Biochemist: What is the starting design, and how does it sit?

The target, an Ead/Ea22-like family protein: MMTEKELQEIRDRVEKATSGPWKERARNGDFMLIERGLIIAGTKSDLDFIINAREDIPNLLSEIDRLKKALIEIKEILS

The starting 74-residue minibinder: MSLKNITILNRMLPQTAEDLGKVERLKKLGKINPEAEERAKKALDEVEEDVENGTDVEESVEAFKSAMRELLSS

A model of the two together, with the target as the first chain:
Amino acid sequence: MMTEKELQEIRDRVEKATSGPWKERARNGDFMLIERGLIIAGTKSDLDFIINAREDIPNLLSEIDRLKKALIEIKEILS
Amino acid sequence: MSLKNITILNRMLPQTAEDLGKVERLKKLGKINPEAEERAKKALDEVEEDVENGTDVEESVEAFKSAMRELLSS
Repeated sequence: MMTEKELQEIRDRVEKATSGPWKERARNGDFMLIERGLIIAGTKSDLDFIINAREDIPNLLSEIDRLKKALIEIKEILS
Repeated sequence: MSLKNITILNRMLPQTAEDLGKVERLKKLGKINPEAEERAKKALDEVEEDVENGTDVEESVEAFKSAMRELLSS
């Protein structure tokens, strides 16, 4: 389960990683991603997961922040 | 926070937003049951704690939903 410290570590990794979006460059049997010097060899499913994670992780982090703010607002109204 | 928790909270929010409009109306009329209000506040604190600690929110969210129904039913 993720703590606030672990969430911040994820945010830091997202910020430092090569900016997105990441795109598949297509190869033969093993898909390879080449994006601004990034090279990954793996199965189609692994590359699909990795390529989409570049946007999915920031989107999930934003959703978590939105939900936490919504809980604060509910608490204020009930006060 | 898990994907399960995100899903549960996303489903909770639209109903809660609607219910909060009714709560504000009852507060203006002075018709809030204080014991039911306190139960709803306590249940929300438990949801918040589960979110902060990353524990499963299913039980605390259900308790909060139940407390809100009691609050609105007077």

Structural biologist: The binder's first two helices lie along the target's last helix, covering its Ile64, Leu67, Leu71, Ile74 and Leu78, with polar contacts alongside. All structures and outcomes here are computed, with no measured affinities behind them.

Biochemist: In the binder, take tryptophan in place of Leu9, lysine in place of Asn10 and glutamine in place of Asp45. The originals respectively touch target Leu67, hydrogen-bond to Glu63 and Arg66, and salt-bridge to Lys75. Is predicted binding weaker?

Structural biologist: Yes, much weaker, with no reliable pose. Crowding or lost polar pairing could be responsible.

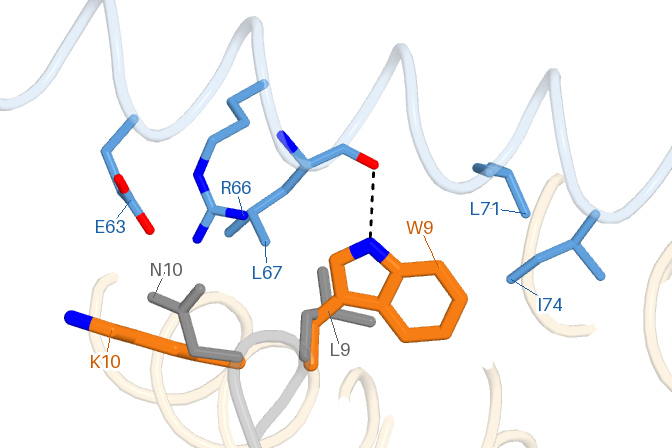
Tryptophan in place of Leu9 and lysine in place of Asn10 near target Glu63, Arg66 and Leu67, with old side chains gray, new ones orange and target residues blue. Throughout, dashed lines are the polar contacts of just the one model drawn; the text counts only contacts that most of the models share.

Biochemist: Does leucine in place of Ser2, a loop residue without steady contacts, gain or lose predicted affinity?

Structural biologist: Neither. Leu2 meets target Ile64 while binder Met1 leaves it, apparently an even trade.

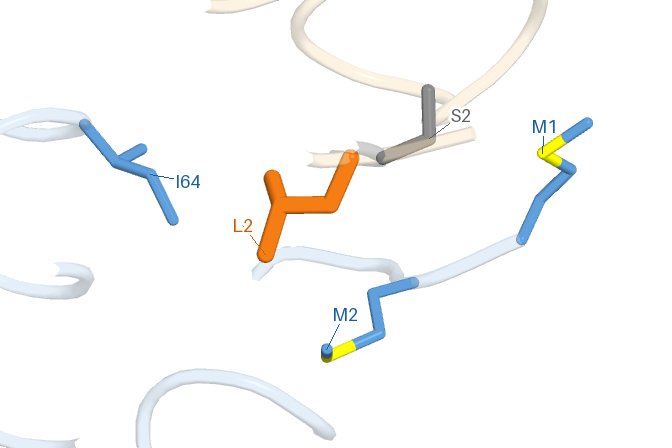
Leucine in place of Ser2, near target Met1, Met2 and Ile64.

Biochemist: Arginine in place of Glu48, which pairs with target Lys75, and tyrosine in place of third-helix Phe64, which touches target Leu78: predicted binding up, down or flat?

Structural biologist: Far down, with no dependable pose. Arginine might repel Lys75, or tyrosine's hydroxyl might suit nonpolar surroundings poorly.

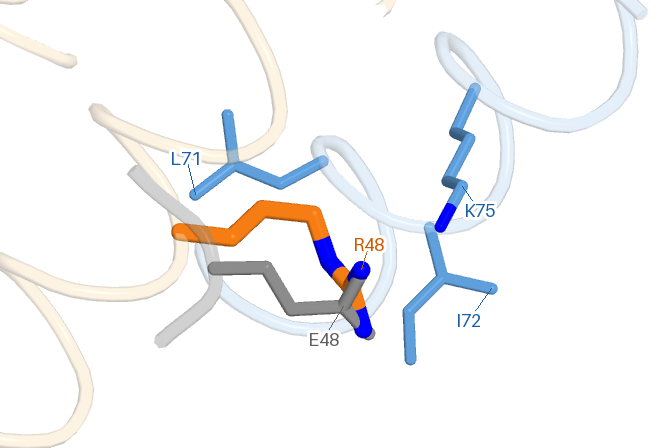
Arginine in place of Glu48, near target Leu71, Ile72 and Lys75.

Biochemist: Next come tyrosine in place of Asn10, tryptophan in place of Leu20 and glycine in place of Asp45. Besides those polar contacts, this alters Leu20's packing against target Ile74, Ile77 and Leu78. Is modelled binding weaker?

Structural biologist: Yes, far weaker, without a convincing pose. The rings may fit poorly, and glycine can destabilize helices.

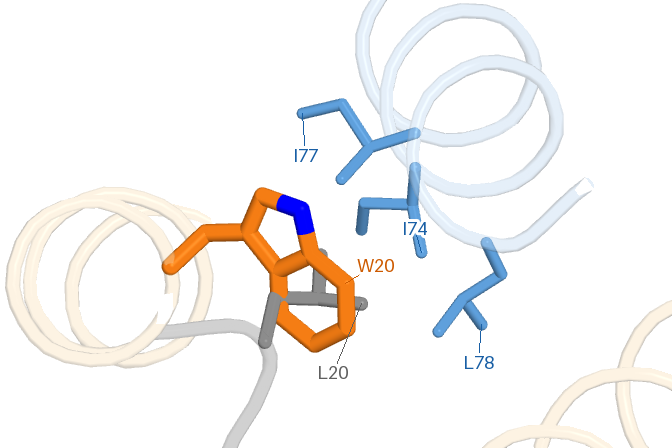
Tryptophan in place of Leu20, near target Ile74, Ile77 and Leu78.

Biochemist: What happens to predicted affinity with arginine in place of Leu9, asparagine in place of Thr16 and lysine in place of Leu20? Thr16, like Leu20, contacts target Ile74.

Structural biologist: It falls sharply, leaving the pose uncertain. These polar groups probably make poor partners for a hydrophobic surface.

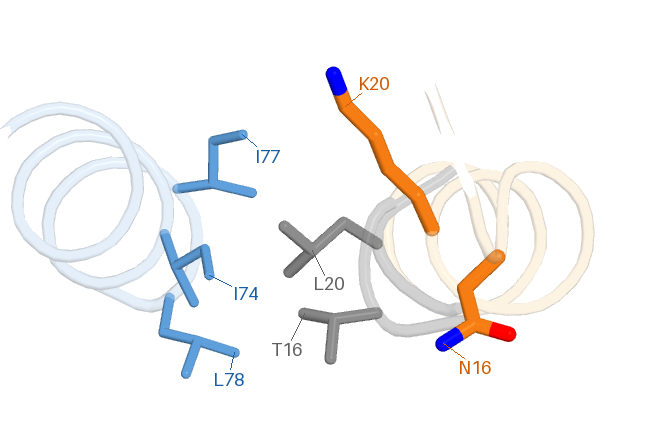
Lysine in place of Leu20 and asparagine in place of Thr16, overlaid on the earlier pose near target Ile74, Ile77 and Leu78.

Biochemist: Isoleucine in place of Leu13, which rests on target Leu67 and Ala70: up, down or flat?

Structural biologist: Predicted flat. Ile13 also reaches Ile74, but binder Leu20 and Phe64 lose target Leu78, perhaps cancelling any benefit.

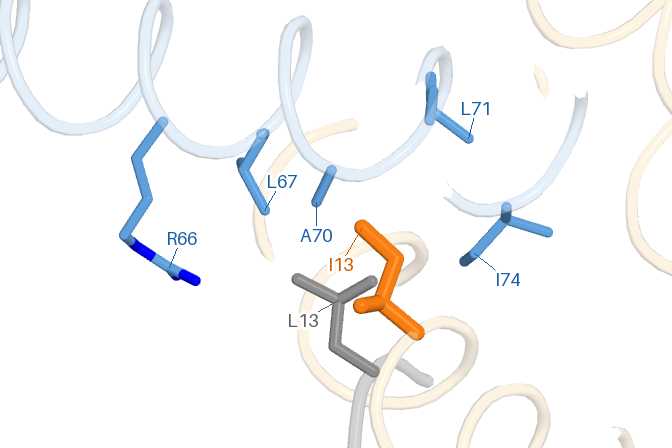
Isoleucine in place of Leu13, near target Leu67, Ala70 and Ile74.

Biochemist: Does tyrosine in place of Asp45, partner of target Lys75, weaken predicted binding?

Structural biologist: No, it binds about as well. Tyr45 makes no lasting contact, so that salt bridge seems dispensable here. The starting design remains the incumbent.

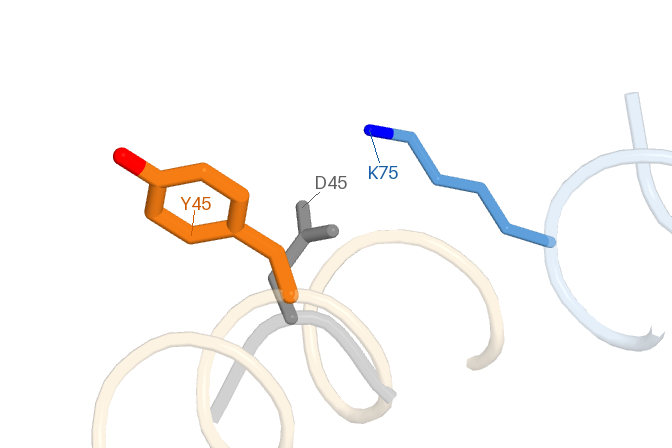
Tyrosine in place of Asp45, near target Lys75.

Biochemist: Consider methionine in place of Ile6, which touches target Ile64 and Leu67, and asparagine in place of Lys41, which touches Leu78. Is affinity expected to rise or fall?

Structural biologist: To rise, making this variant the incumbent. Flexible Met6 adds target Glu63 to its contacts, while Asn41 keeps Leu78 and hydrogen-bonds to its backbone. Either could explain the gain.

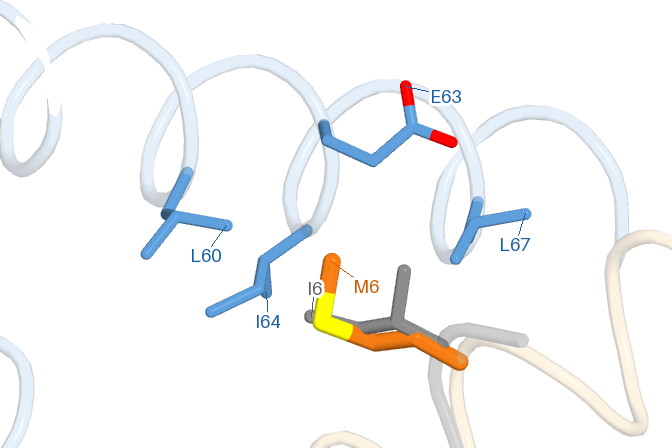
Methionine in place of Ile6, near target Glu63, Ile64 and Leu67.

Biochemist: Histidine in place of Asn10 and threonine in place of Asn41, changing the hydrogen-bond partners of target Glu63, Arg66 and Leu78: which way does the prediction go?

Structural biologist: Down. Both newcomers merely graze those residues. The lost hydrogen bonds probably outweigh new packing by binder Glu37 and Glu48.

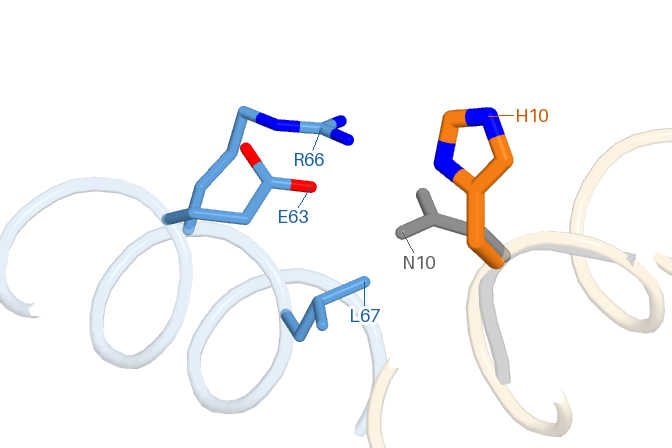
Histidine in place of Asn10, near target Glu63, Arg66 and Leu67.

Biochemist: Now serine in place of Leu13, which covers target Ala70, and lysine in place of Glu37, which brushes Leu78. Is predicted binding weaker than the incumbent's?

Structural biologist: Yes, greatly, with no trustworthy pose. Serine may leave a hydrophobic gap, though the charge reversal could also matter.

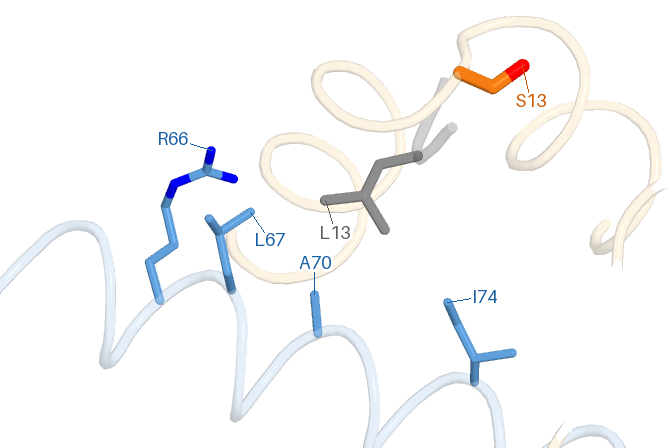
Serine in place of Leu13, overlaid on the earlier pose near target Leu67, Ala70 and Ile74.

Biochemist: Take phenylalanine in place of Leu13, proline in place of Glu18 and tryptophan in place of Glu52. Leu13 meets target Ala70, Glu18 has no steady partner, and Glu52 lies near like-charged target Glu4. Gain or loss?

Structural biologist: A large predicted loss, with the pose unresolved. Proline may disrupt the first helix, or phenylalanine may crowd the interface.

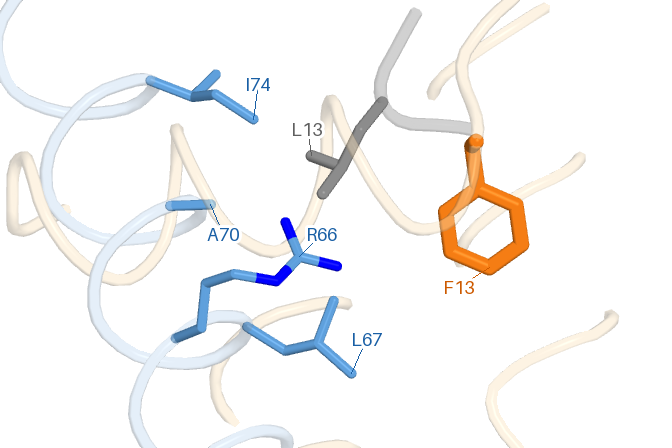
Phenylalanine in place of Leu13, overlaid on the earlier pose near target Leu67, Ala70 and Ile74.

Biochemist: Next are lysine in place of Glu24, leucine in place of Val47 and methionine in place of Glu48. The originals contact target Ile77, Leu71 and Lys75 respectively. Up, down or flat?

Structural biologist: Predicted up, giving a new incumbent. Lys24 keeps Ile77, Leu47 only skims Leu71, and Met48 lies against Leu71, Ile72 and Lys75, which now hydrogen-bonds to binder Asn41. Hydrophobic coverage plausibly outweighs the lost salt bridge, though no substitution is isolated.

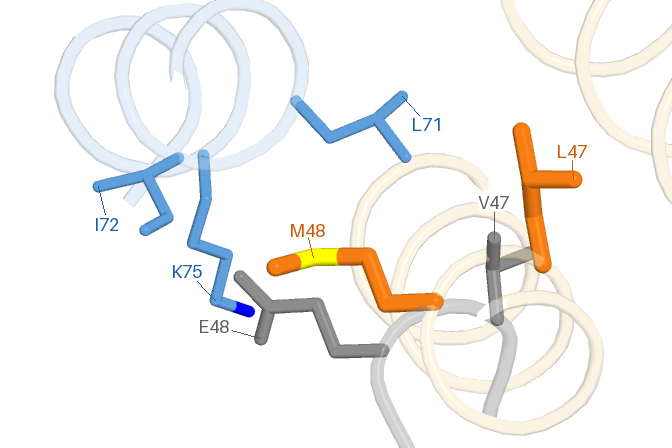
Methionine in place of Glu48 and leucine in place of Val47, near target Leu71, Ile72 and Lys75.

Biochemist: Does tryptophan in place of Glu52, which now grazes target Lys68, weaken predicted binding on its own?

Structural biologist: No, it binds better and becomes the incumbent. Trp52 spreads over target Glu4, Lys68, Leu71 and Ile72, although Met48 loses Lys75. The broad ring probably buries more nonpolar surface. Its earlier showing likely reflected the accompanying substitutions or the different background.

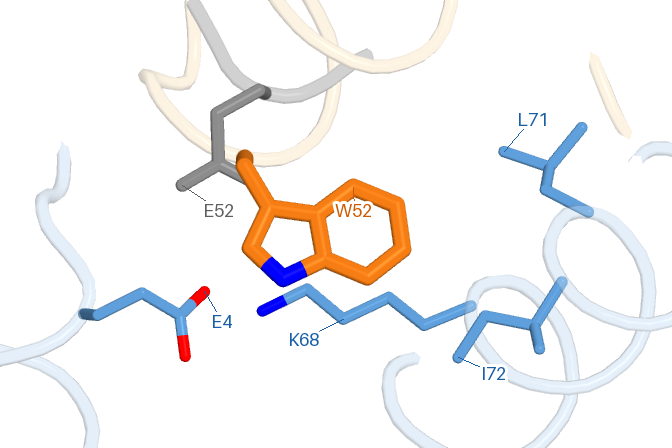
Tryptophan in place of Glu52, near target Glu4, Lys68, Leu71 and Ile72.

Biochemist: Consider asparagine in place of Lys27, which hydrogen-bonds to the target backbone at Ile77, Leu78 and Ser79, and valine in place of loop residue Thr55, which brushes target Met1. Does modelled affinity change?

Structural biologist: It is essentially conserved. Neither newcomer holds a contact, and binder Val23 loses Leu78. These peripheral interactions apparently contribute little.

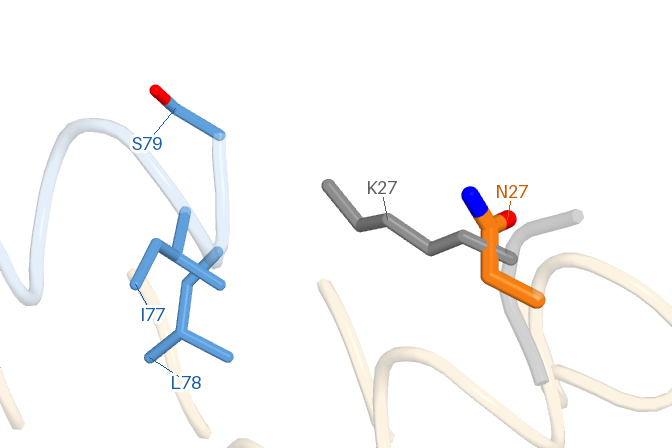
Asparagine in place of Lys27, near target Ile77, Leu78 and Ser79.

Biochemist: Aspartate in place of Asn10, methionine in place of Leu20 and arginine in place of Val23 alter contacts with target Glu63 and Arg66, Ile74 and Ile77, and Leu78. Up, down or flat?

Structural biologist: Predicted steeply down, with no settled pose. Aspartate may repel Glu63, or arginine may disturb packing around Leu78.

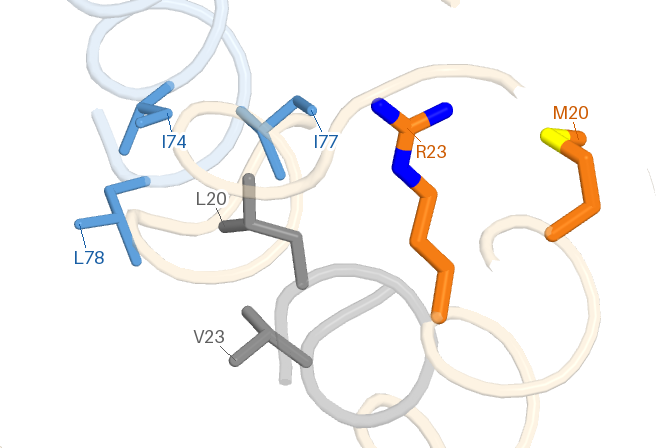
Methionine in place of Leu20 and arginine in place of Val23, overlaid on the earlier pose near target Ile74, Ile77 and Leu78.

Biochemist: Does tyrosine in place of Leu3, which hardly reaches target Leu60, weaken predicted binding?

Structural biologist: No, it is about equal. Tyr3 finds no stable partner, suggesting this edge position matters little.

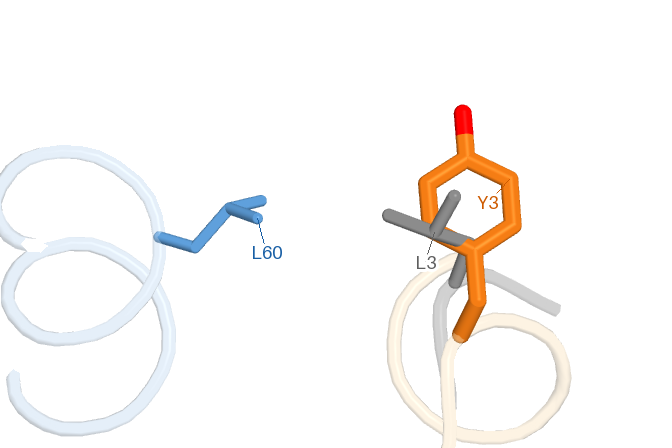
Tyrosine in place of Leu3, near target Leu60.

Biochemist: Which design is best overall?

Structural biologist: The incumbent carrying Met6, Lys24, Asn41, Leu47, Met48 and Trp52. Its interface is confidently modelled, and its predicted binding far exceeds the starting design's.

Its sequence: MSLKNMTILNRMLPQTAEDLGKVKRLKKLGKINPEAEERANKALDELMEDVWNGTDVEESVEAFKSAMRELLSS

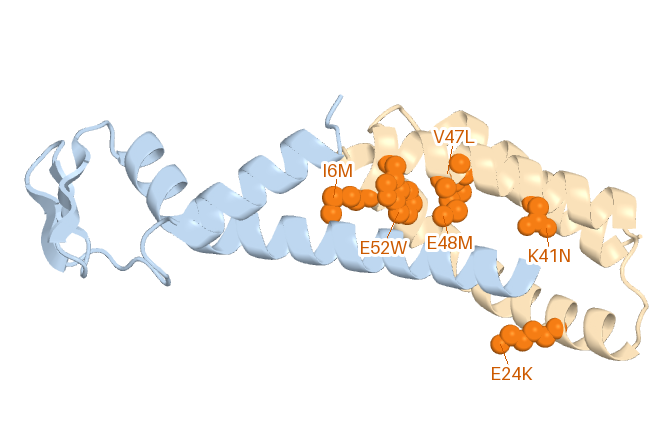
The final complex, with target pale blue, binder pale orange and side chains that differ from the start as orange spheres.

Biochemist: What does this target want from a binder?

Structural biologist: The predictions favor hydrophobic coverage of its last helix: binder Met6 and Leu9 on target Leu67, leucine or isoleucine at binder position 13 over Ala70, binder Leu20 and Leu44 around Ile74, and Met48 and Trp52 over Leu71 and Ile72. Trp52 has the clearest individual support.

They also favor asparagine at binder positions 10 and 41, hydrogen-bonding to target Glu63 and Arg66, and to Lys75 and Leu78's backbone, respectively. Binder positions 2, 3, 27, 45 and 55 look tolerant. Polar or bulky aromatic replacements at binder positions 9, 13 and 20, and proline within a helix, appear best avoided, though that evidence comes entirely from combined substitutions.